The binder covers a largely helical surface, edged by strands and loops, on an Aurantimonadaceae protein containing an Activator of Hsp90 ATPase homologue 1/2-like C-terminal domain. All structures here are modeled, so every effect on binding is a prediction rather than a measurement.

Target sequence: MTPEGSPDLNAEGALVLTRDVRRPREHVWRCLTQPECFKVWWRENLDFEPKLGGRFVEPWIDPSGRERTTRAEVTAFHPPEGFVMVWADEDWEFDTVVSVTLAPIDTGTRVTIEHQGWEKAAEPDRATYLLNHHAGWDRHLGNLAAFAEDLAHDDGSTSGDGDGR

Starting 82-residue minibinder: RLSRTELRILAMLVKARPEEFQEFFDENGIDSDEPIADIDEDDLVDLLEDMQDSDAFLALLQFIADRFGQASGHGFDPDYFQ

The predicted pose of the binder on its target:
């Protein structure tokens, strides 16, 4: 069963989000994988071990004020091209798969998030999970792009302005 | 404003909780021609697309954020569409 033509939410219900970042792939990769970077643009209390078998632990606060945790494990890790995680919130009886891919493009780096496995979630919760994860990934990609582009301006090395280009 | 993919996600949420959203539609004068429980998802996406510039649509987004949103930095929140 295939929905009409949208690459962002395919027939299997996978989320696909893409953001072009105006920095080289190695720079964007460092922003994704270095704690001094991801603790700033993602979340200060994020615990992420960017390696095969590494943990990803994201604490957050739900609308009632209760502390919740999202956990993932890195199941593929290919610097600087991307990584894959098995991902679940703490109360889920199922897990999902997140793929992060970086492709070089003429103007910088294309970052793609694909998050699949939502068919395992029962309604009505599946729609809620899709809404929140689409919004969350969109926010994270925007924050990553802003961080990566601003950091290079402070150093000047990736802007190409002071090097006599 | 919202892509058709984003509108489909909203439509899926609306159809997953038809009684709750039917009350909202009735209270905000949103005429779907059929009950939410019966409307085709593509027709609901078309309705949402057509009303994106309306005050009712902004109220719908706020209602969704209040009921189904998450804390800042994790999911849907009132500022997502700012």
């Amino acid at each position: 069963m295939t929905p009409e033509g949208s690459p962002d939410l395919n027939a299997e219900g996978a989320l696909v989000l893409t953001r072009d970042v105006r920095r080289p792939r190695e720079h964007v990769w460092r922003c994704l994988t270095q704690p001094e970077c991801f603790k700033v643009w993602w979340r200060e209390n994020l615990d992420f071990e960017p390696k095969l078998g590494g943990r990803f632990v994201e604490p957050w606060i739900d609308p009632s004020g209760r502390e919740r945790t999202t956990r993932a494990e890195v199941t593929a890790f290919h610097p600087p091209e991307g990584f894959v995680m098995v991902w679940a919130d703490e109360d889920w009886e199922f897990d999902t798969v997140v793929s992060v891919t970086l492709a070089p493009i003429d103007t910088g780096t294309r970052v793609t998030i694909e998050h699949q496995g939502w068919e395992k979630a029962a309604e009505p919760d599946r729609a809620t999970y899709l809404l929140n994860h689409h919004a969350g990934w969109d926010r994270h990609l925007g924050n990553l792009a802003a961080f990566a582009e601003d950091l290079a301006h402070d150093d000047g090395s990736t802007s190409g302005d002071g090097d006599g280009r | 404003r919202l892509s058709r993919t984003e509108l489909r996600i909203l439509a899926m949420l609306v159809k997953a909780r038809p009684e709750e959203f039917q009350e909202f539609f009735d209270e905000n004068g949103i005429d779907s021609d059929e009950p939410i429980a019966d409307i085709d998802e593509d027709d609901l996406v078309d309705l949402l697309e057509d009303m994106q510039d309306s005050d009712a649509f902004l109220a719908l987004l706020q209602f969704i954020a209040d009921r189904f949103g998450q804390a800042s930095g994790h999911g849907f929140d009132p500022d997502y569409f700012q």

The binder's first helix lies against target Leu9, Leu130, Leu131 and His134, while its C-terminal loop reaches target Trp60, Asn132 and Arg139. Each trial modifies the best design so far, and only improvements carry forward.

## Trial 1

Under Ala71→Leu/Asp77→Asn, predicted affinity falls sharply. No reliable bound arrangement emerges. Neutral asparagine cannot keep the aspartate's salt bridge to target Arg139, a plausible cost, although neither substitution is tested alone.

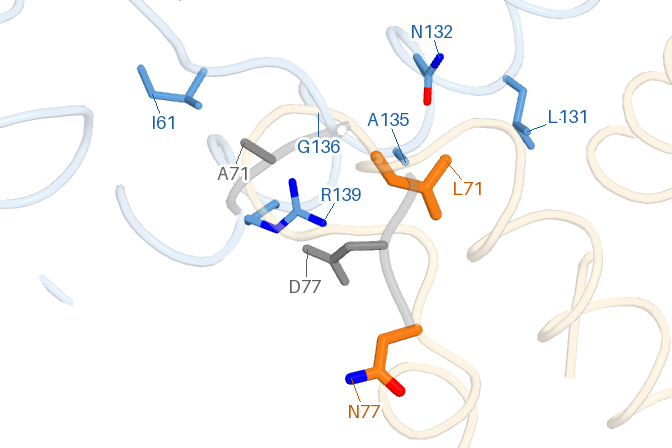
Ala71→Leu/Asp77→Asn on the earlier pose near target Ile61 and Arg139, with old side chains gray, new ones orange and target residues blue. The close-ups each come from a single predicted structure, whose polar contacts are dashed; only those that persist from model to model count as bonds in the text.

## Trial 2

The His74→Phe variant is predicted to bind worse than the starting design. The histidine rests against target Trp60. Phenylalanine keeps a ring but drops the polar nitrogens, and its placement is too uncertain to explain the loss.

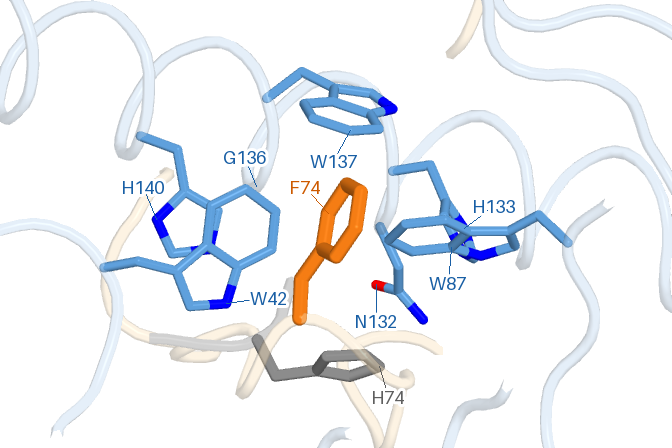
His74→Phe near target Trp42, Trp137 and His140.

## Trial 3

Arg17→Asn/Gln70→Ile/Phe76→Ser is predicted to be highly detrimental. The original arginine hydrogen-bonds to target Thr128, the glutamine meets target Trp60, and the phenylalanine covers target Leu131 and Ala135. Lost reach and nonpolar surface may explain why the variant has no clear docking position.

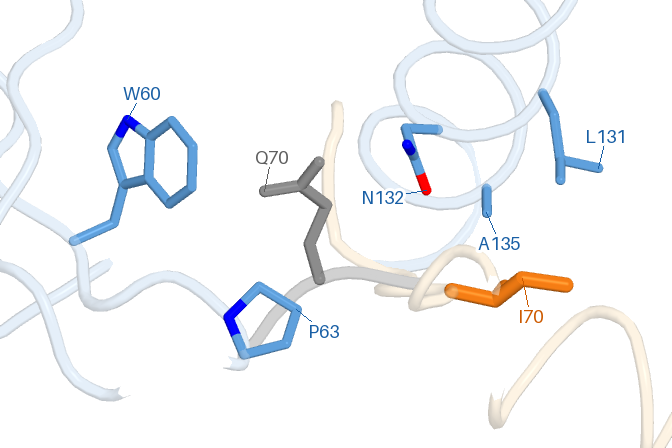
Gln70→Ile on the earlier pose near target Trp60 and Asn132.

## Trial 4

With Thr5→Leu/Gly75→Leu, computed affinity drops steeply. The complex is poorly defined. Leucine lacks the hydroxyl of the threonine that bonds to target Ser6, and may crowd the loop where the glycine backbone bonds to target Arg139.

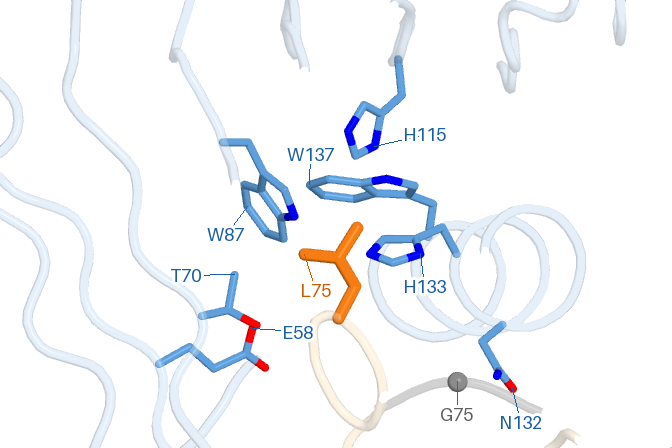
Gly75→Leu on the earlier pose, with target Trp87, His133 and Trp137.

## Trial 5

The Glu6→His/Ala16→Asn/His74→Thr/Gly75→Met variant performs far worse in the model than the starting design. The replaced residues contact target His134, Pro124, Trp60 and Arg139, respectively. Without a dependable new structure, the damage cannot be apportioned.

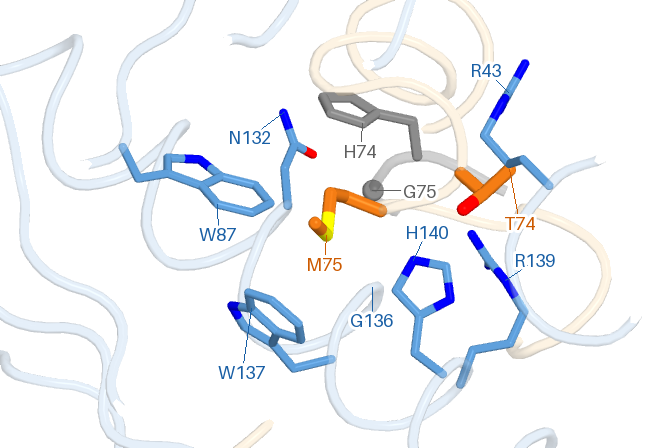
His74→Thr/Gly75→Met near target Trp137, Arg139 and His140.

## Trial 6

Glu6→Leu/Arg17→Asn/Ala71→Pro/Gly75→Pro is expected to harm binding severely. The variant finds no convincing fit. The prolines may distort the loop that bonds to target Arg139, while asparagine may fall short of target Thr128.

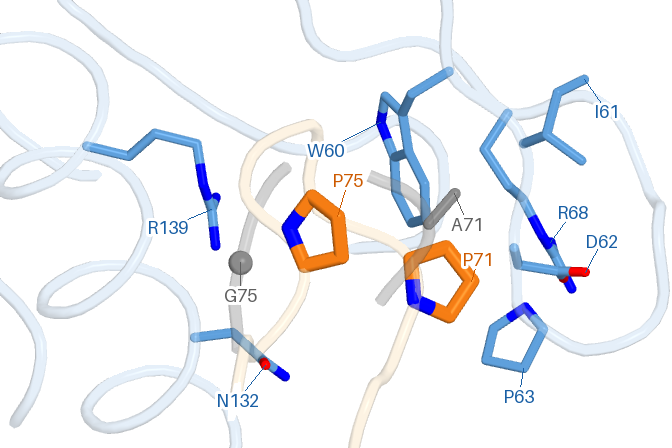
Ala71→Pro/Gly75→Pro on the earlier pose near target Ile61 and Arg139.

## Trial 7

Under Ile9→Leu/Ala71→Arg, predicted affinity rises, and both substitutions carry forward. Where alanine only grazes target Ile61, arginine packs against it, pairs with its backbone and hydrogen-bonds to the backbone of target Pro63. Binder Leu9 keeps target His134 but loses target Leu9, Leu130 and Leu131, the last now met by binder Leu10. The loop seems the likelier source of the gain, but neither change is isolated.

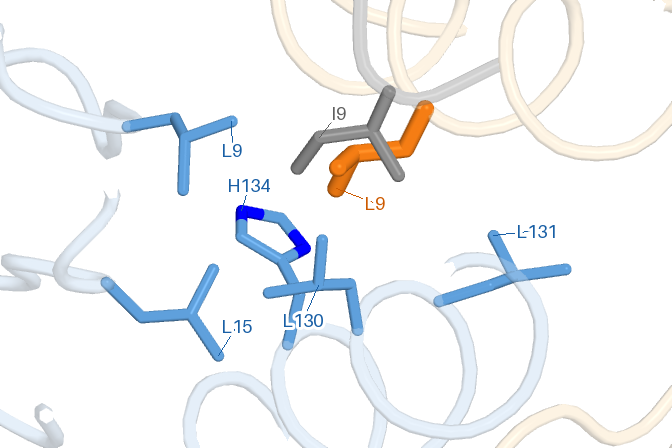
Ile9→Leu near target Leu9, Leu130, Leu131 and His134.

## Trial 8

The Leu9→Met/Arg17→Val/Arg71→Ala variant is predicted to bind far worse than the best design so far. Its position on the target is unresolved. Valine cannot reproduce binder Arg17's salt bridge to target Asp125, and alanine probably gives up the hold on target Ile61 and Pro63.

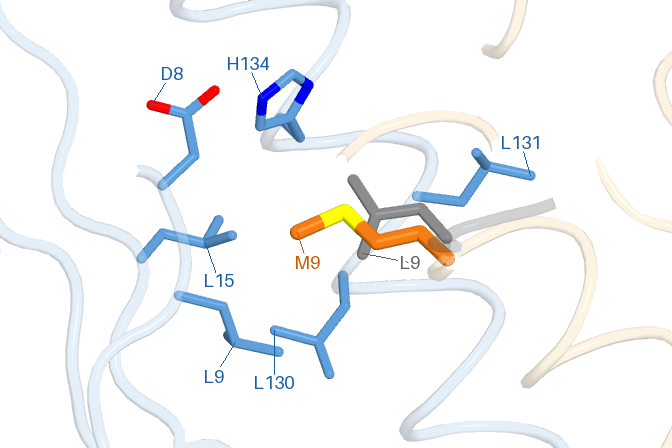
Leu9→Met near target Leu15, Leu130 and His134.

## Trial 9

Ala16→Ile/Arg71→Glu is predicted to be very damaging. Isoleucine may be too bulky where alanine meets target Pro124, and glutamate reverses the charge beside target Ile61 and Pro63. No trustworthy complex is available to separate these possibilities.

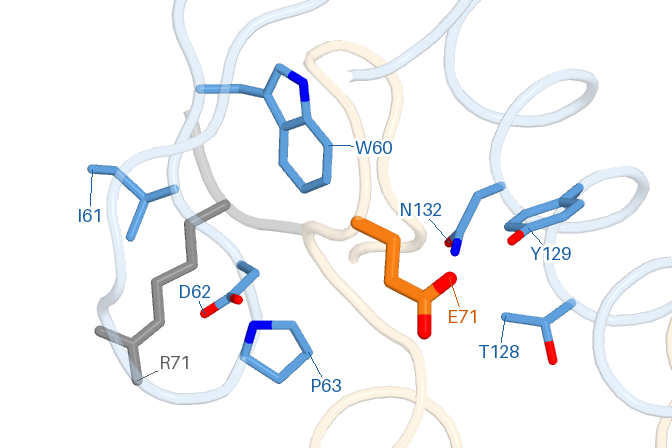
Arg71→Glu on the earlier pose near target Ile61, Asp62 and Pro63.

## Trial 10

With Ile64→Val/Phe76→Glu, modeled affinity declines. Binder position 64 only brushes target Leu131 either way. Glutamate, however, loses the phenylalanine's packing against target Leu131 and Ala135 and its backbone bond to target Asn132, and the binder shifts. A carboxylate probably suits this nonpolar patch poorly.

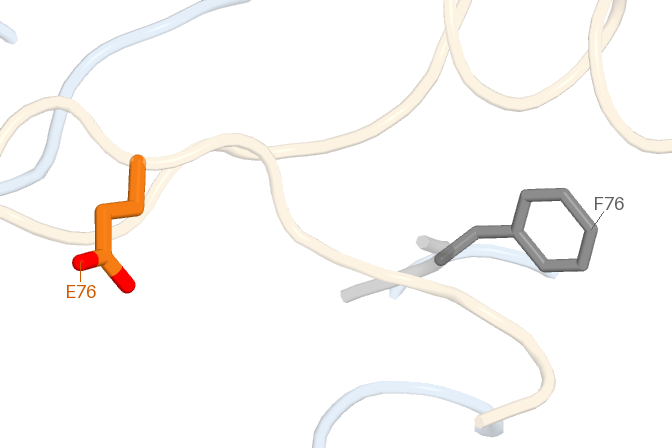
Phe76→Glu, with the old binder laid onto the new pose.

## Trial 11

The Leu9→Phe variant is predicted to outperform the best design so far, and replaces it. Leucine reaches only target His134, whereas the ring also meets target Leu9, Leu15, Leu130 and Leu131. Filling this hydrophobic pocket apparently outweighs losses elsewhere, including binder Arg17's hydrogen bond to target Thr128.

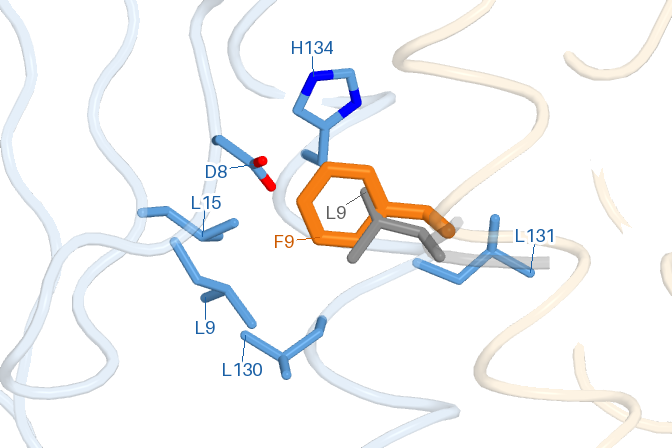
Leu9→Phe among target Leu9, Leu15, Leu130, Leu131 and His134.

## Trial 12

Leu47→Ala/His74→Phe/Phe81→Tyr is predicted to benefit binding and is kept. Binder His74, by now against target His140, becomes a phenylalanine that also meets target Trp42, His133, Gly136 and Trp137. Binder Ala47 makes no lasting contact, Tyr81 skims target Ala135, and binder Arg71 gains a salt bridge to target Glu58.

The aromatic pocket is a plausible source of the gain. Yet His74→Phe alone is unfavorable in trial 2, so its value seems to depend on the surrounding sequence.

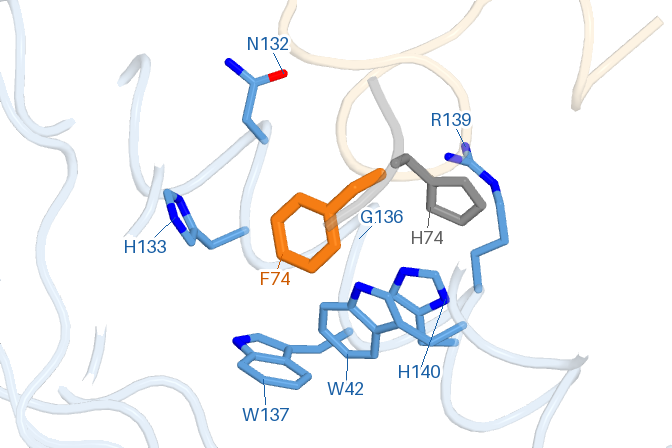
His74→Phe among target Trp42, His133, Trp137 and His140.

## Trial 13

Under Phe9→Leu, predicted affinity moves downward. Leucine retains target Leu131 and His134 but loses target Leu9, Leu15 and Leu130. This reversal of trial 11 supports the inference that the pocket prefers the larger ring.

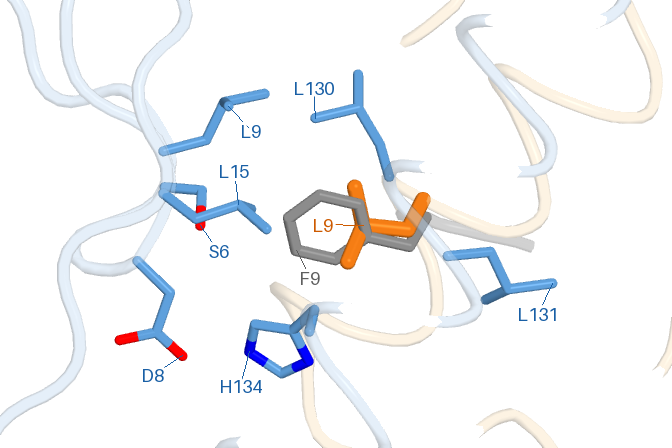
Phe9→Leu near target Leu15, Leu131 and His134.

## Trial 14

The Gly75→Pro variant fares far worse in the model than the best design so far. The backbone bond to target Arg139 disappears, as does binder Arg17's salt bridge to target Asp125. Since variants with leucine or methionine here also suffer, the loop probably needs glycine's small size or backbone freedom.

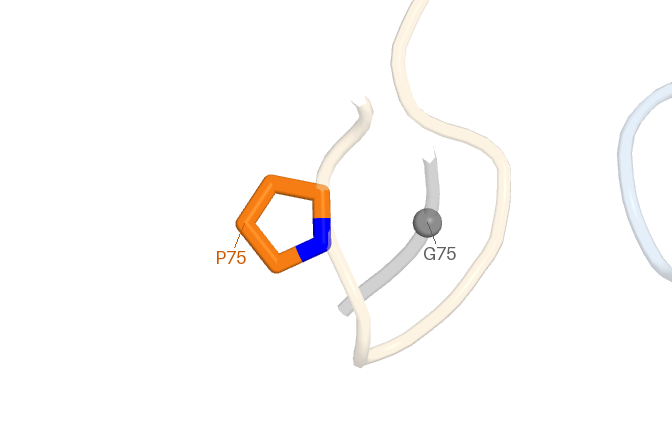
Gly75→Pro, with the old binder laid onto the new pose.

## Trial 15

Leu13→Tyr/Arg17→Glu/Phe68→Val/Tyr80→Met is predicted to weaken binding greatly. Glutamate forfeits the salt bridge to target Asp125 and may repel it. The new tyrosine loses target Ala127, valine loses the backbone bond to target Asn132, and methionine leaves target Arg139. Contacts gained elsewhere evidently do not compensate.

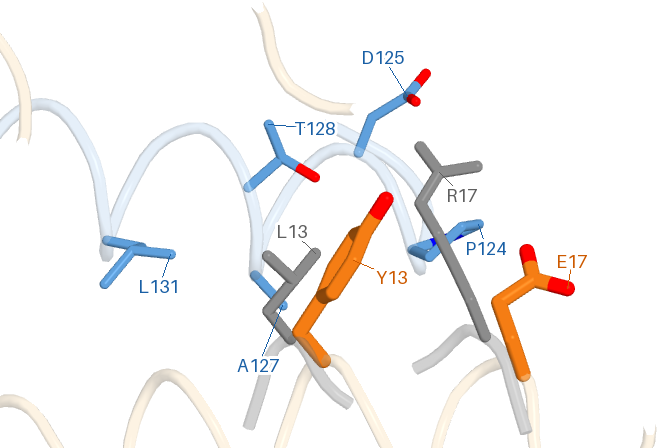
Leu13→Tyr/Arg17→Glu near target Pro124, Asp125 and Thr128.

## Trial 16

With Ala65→Ile/Arg71→Phe/Gly75→Leu, computed affinity plunges. The binding mode is uncertain, but phenylalanine cannot replace the arginine's salt bridge to target Glu58, and leucine again displaces the glycine that bonds to target Arg139.

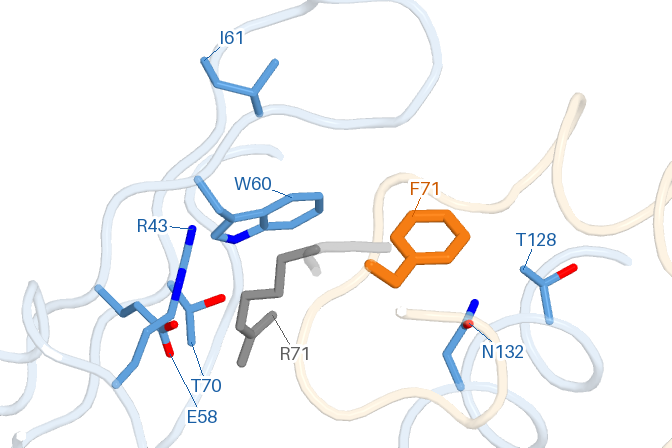
Arg71→Phe on the earlier pose near target Arg43, Glu58 and Trp60.

## Trial 17

The Leu2→Ala/Leu10→Met/Phe68→His/Gln70→Gly variant is predicted to bind better than the best design so far, and is kept. Glycine trades the glutamine's packing against target Trp60 and Asn132 for a backbone bond to that asparagine. Histidine preserves its own backbone bond there but leaves target Thr128, methionine loosens contact with target Leu131, and binder position 2 stays off the interface. With mostly losses, the contacts do not readily explain the gain.

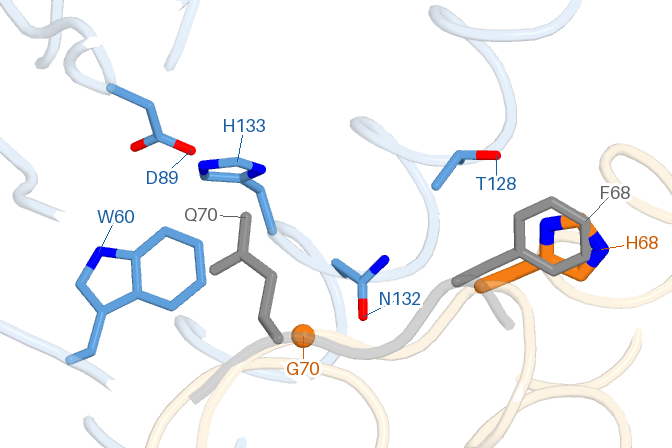
Gln70→Gly/Phe68→His near target Trp60, Thr128 and Asn132.

## What the target wants

The trial 17 design is the best overall, with a confidently modeled interface and far better predicted binding than the start.

Final sequence: RASRTELRFMAMLVKARPEEFQEFFDENGIDSDEPIADIDEDDLVDALEDMQDSDAFLALLQFIADRHGGRSGFGFDPDYYQ

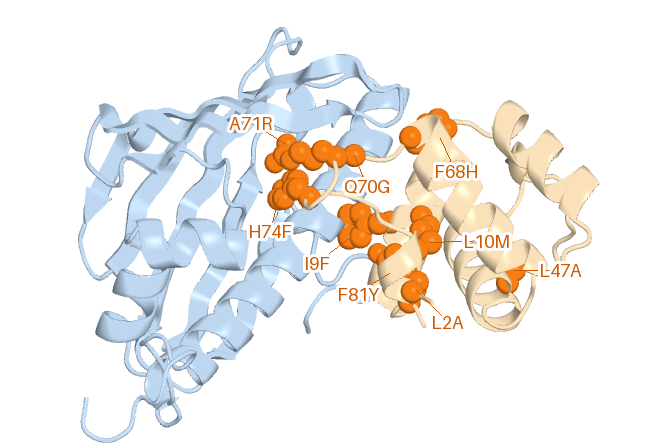
The final complex, with the target pale blue, the binder pale orange and side chains that differ from the start as orange spheres.

The predictions favor phenylalanine at binder positions 9, 74 and 76. Position 9, in the leucine-rich pocket beside target His134, has the firmest evidence, from substitutions in both directions. Position 74 fills the pocket at target Trp42 and Trp137, though only in a suitable sequence background, and position 76 covers target Leu131.

Around these rings, the favored designs pair binder Arg17 with target Asp125 and binder Arg71 with target Glu58. Glycines at binder positions 70, 73 and 75 offer backbone bonds to target Asn132, His140 and Arg139, respectively. Support for the arginines and Gly70 comes only from combined substitutions, and Gly73 is untested.

The predictions argue most directly against proline at binder position 75 and leucine in place of binder Phe9. Less directly, they warn against other bulky replacements for binder Gly75, removing or reversing the charge at positions 17 and 71, and polar side chains at position 76.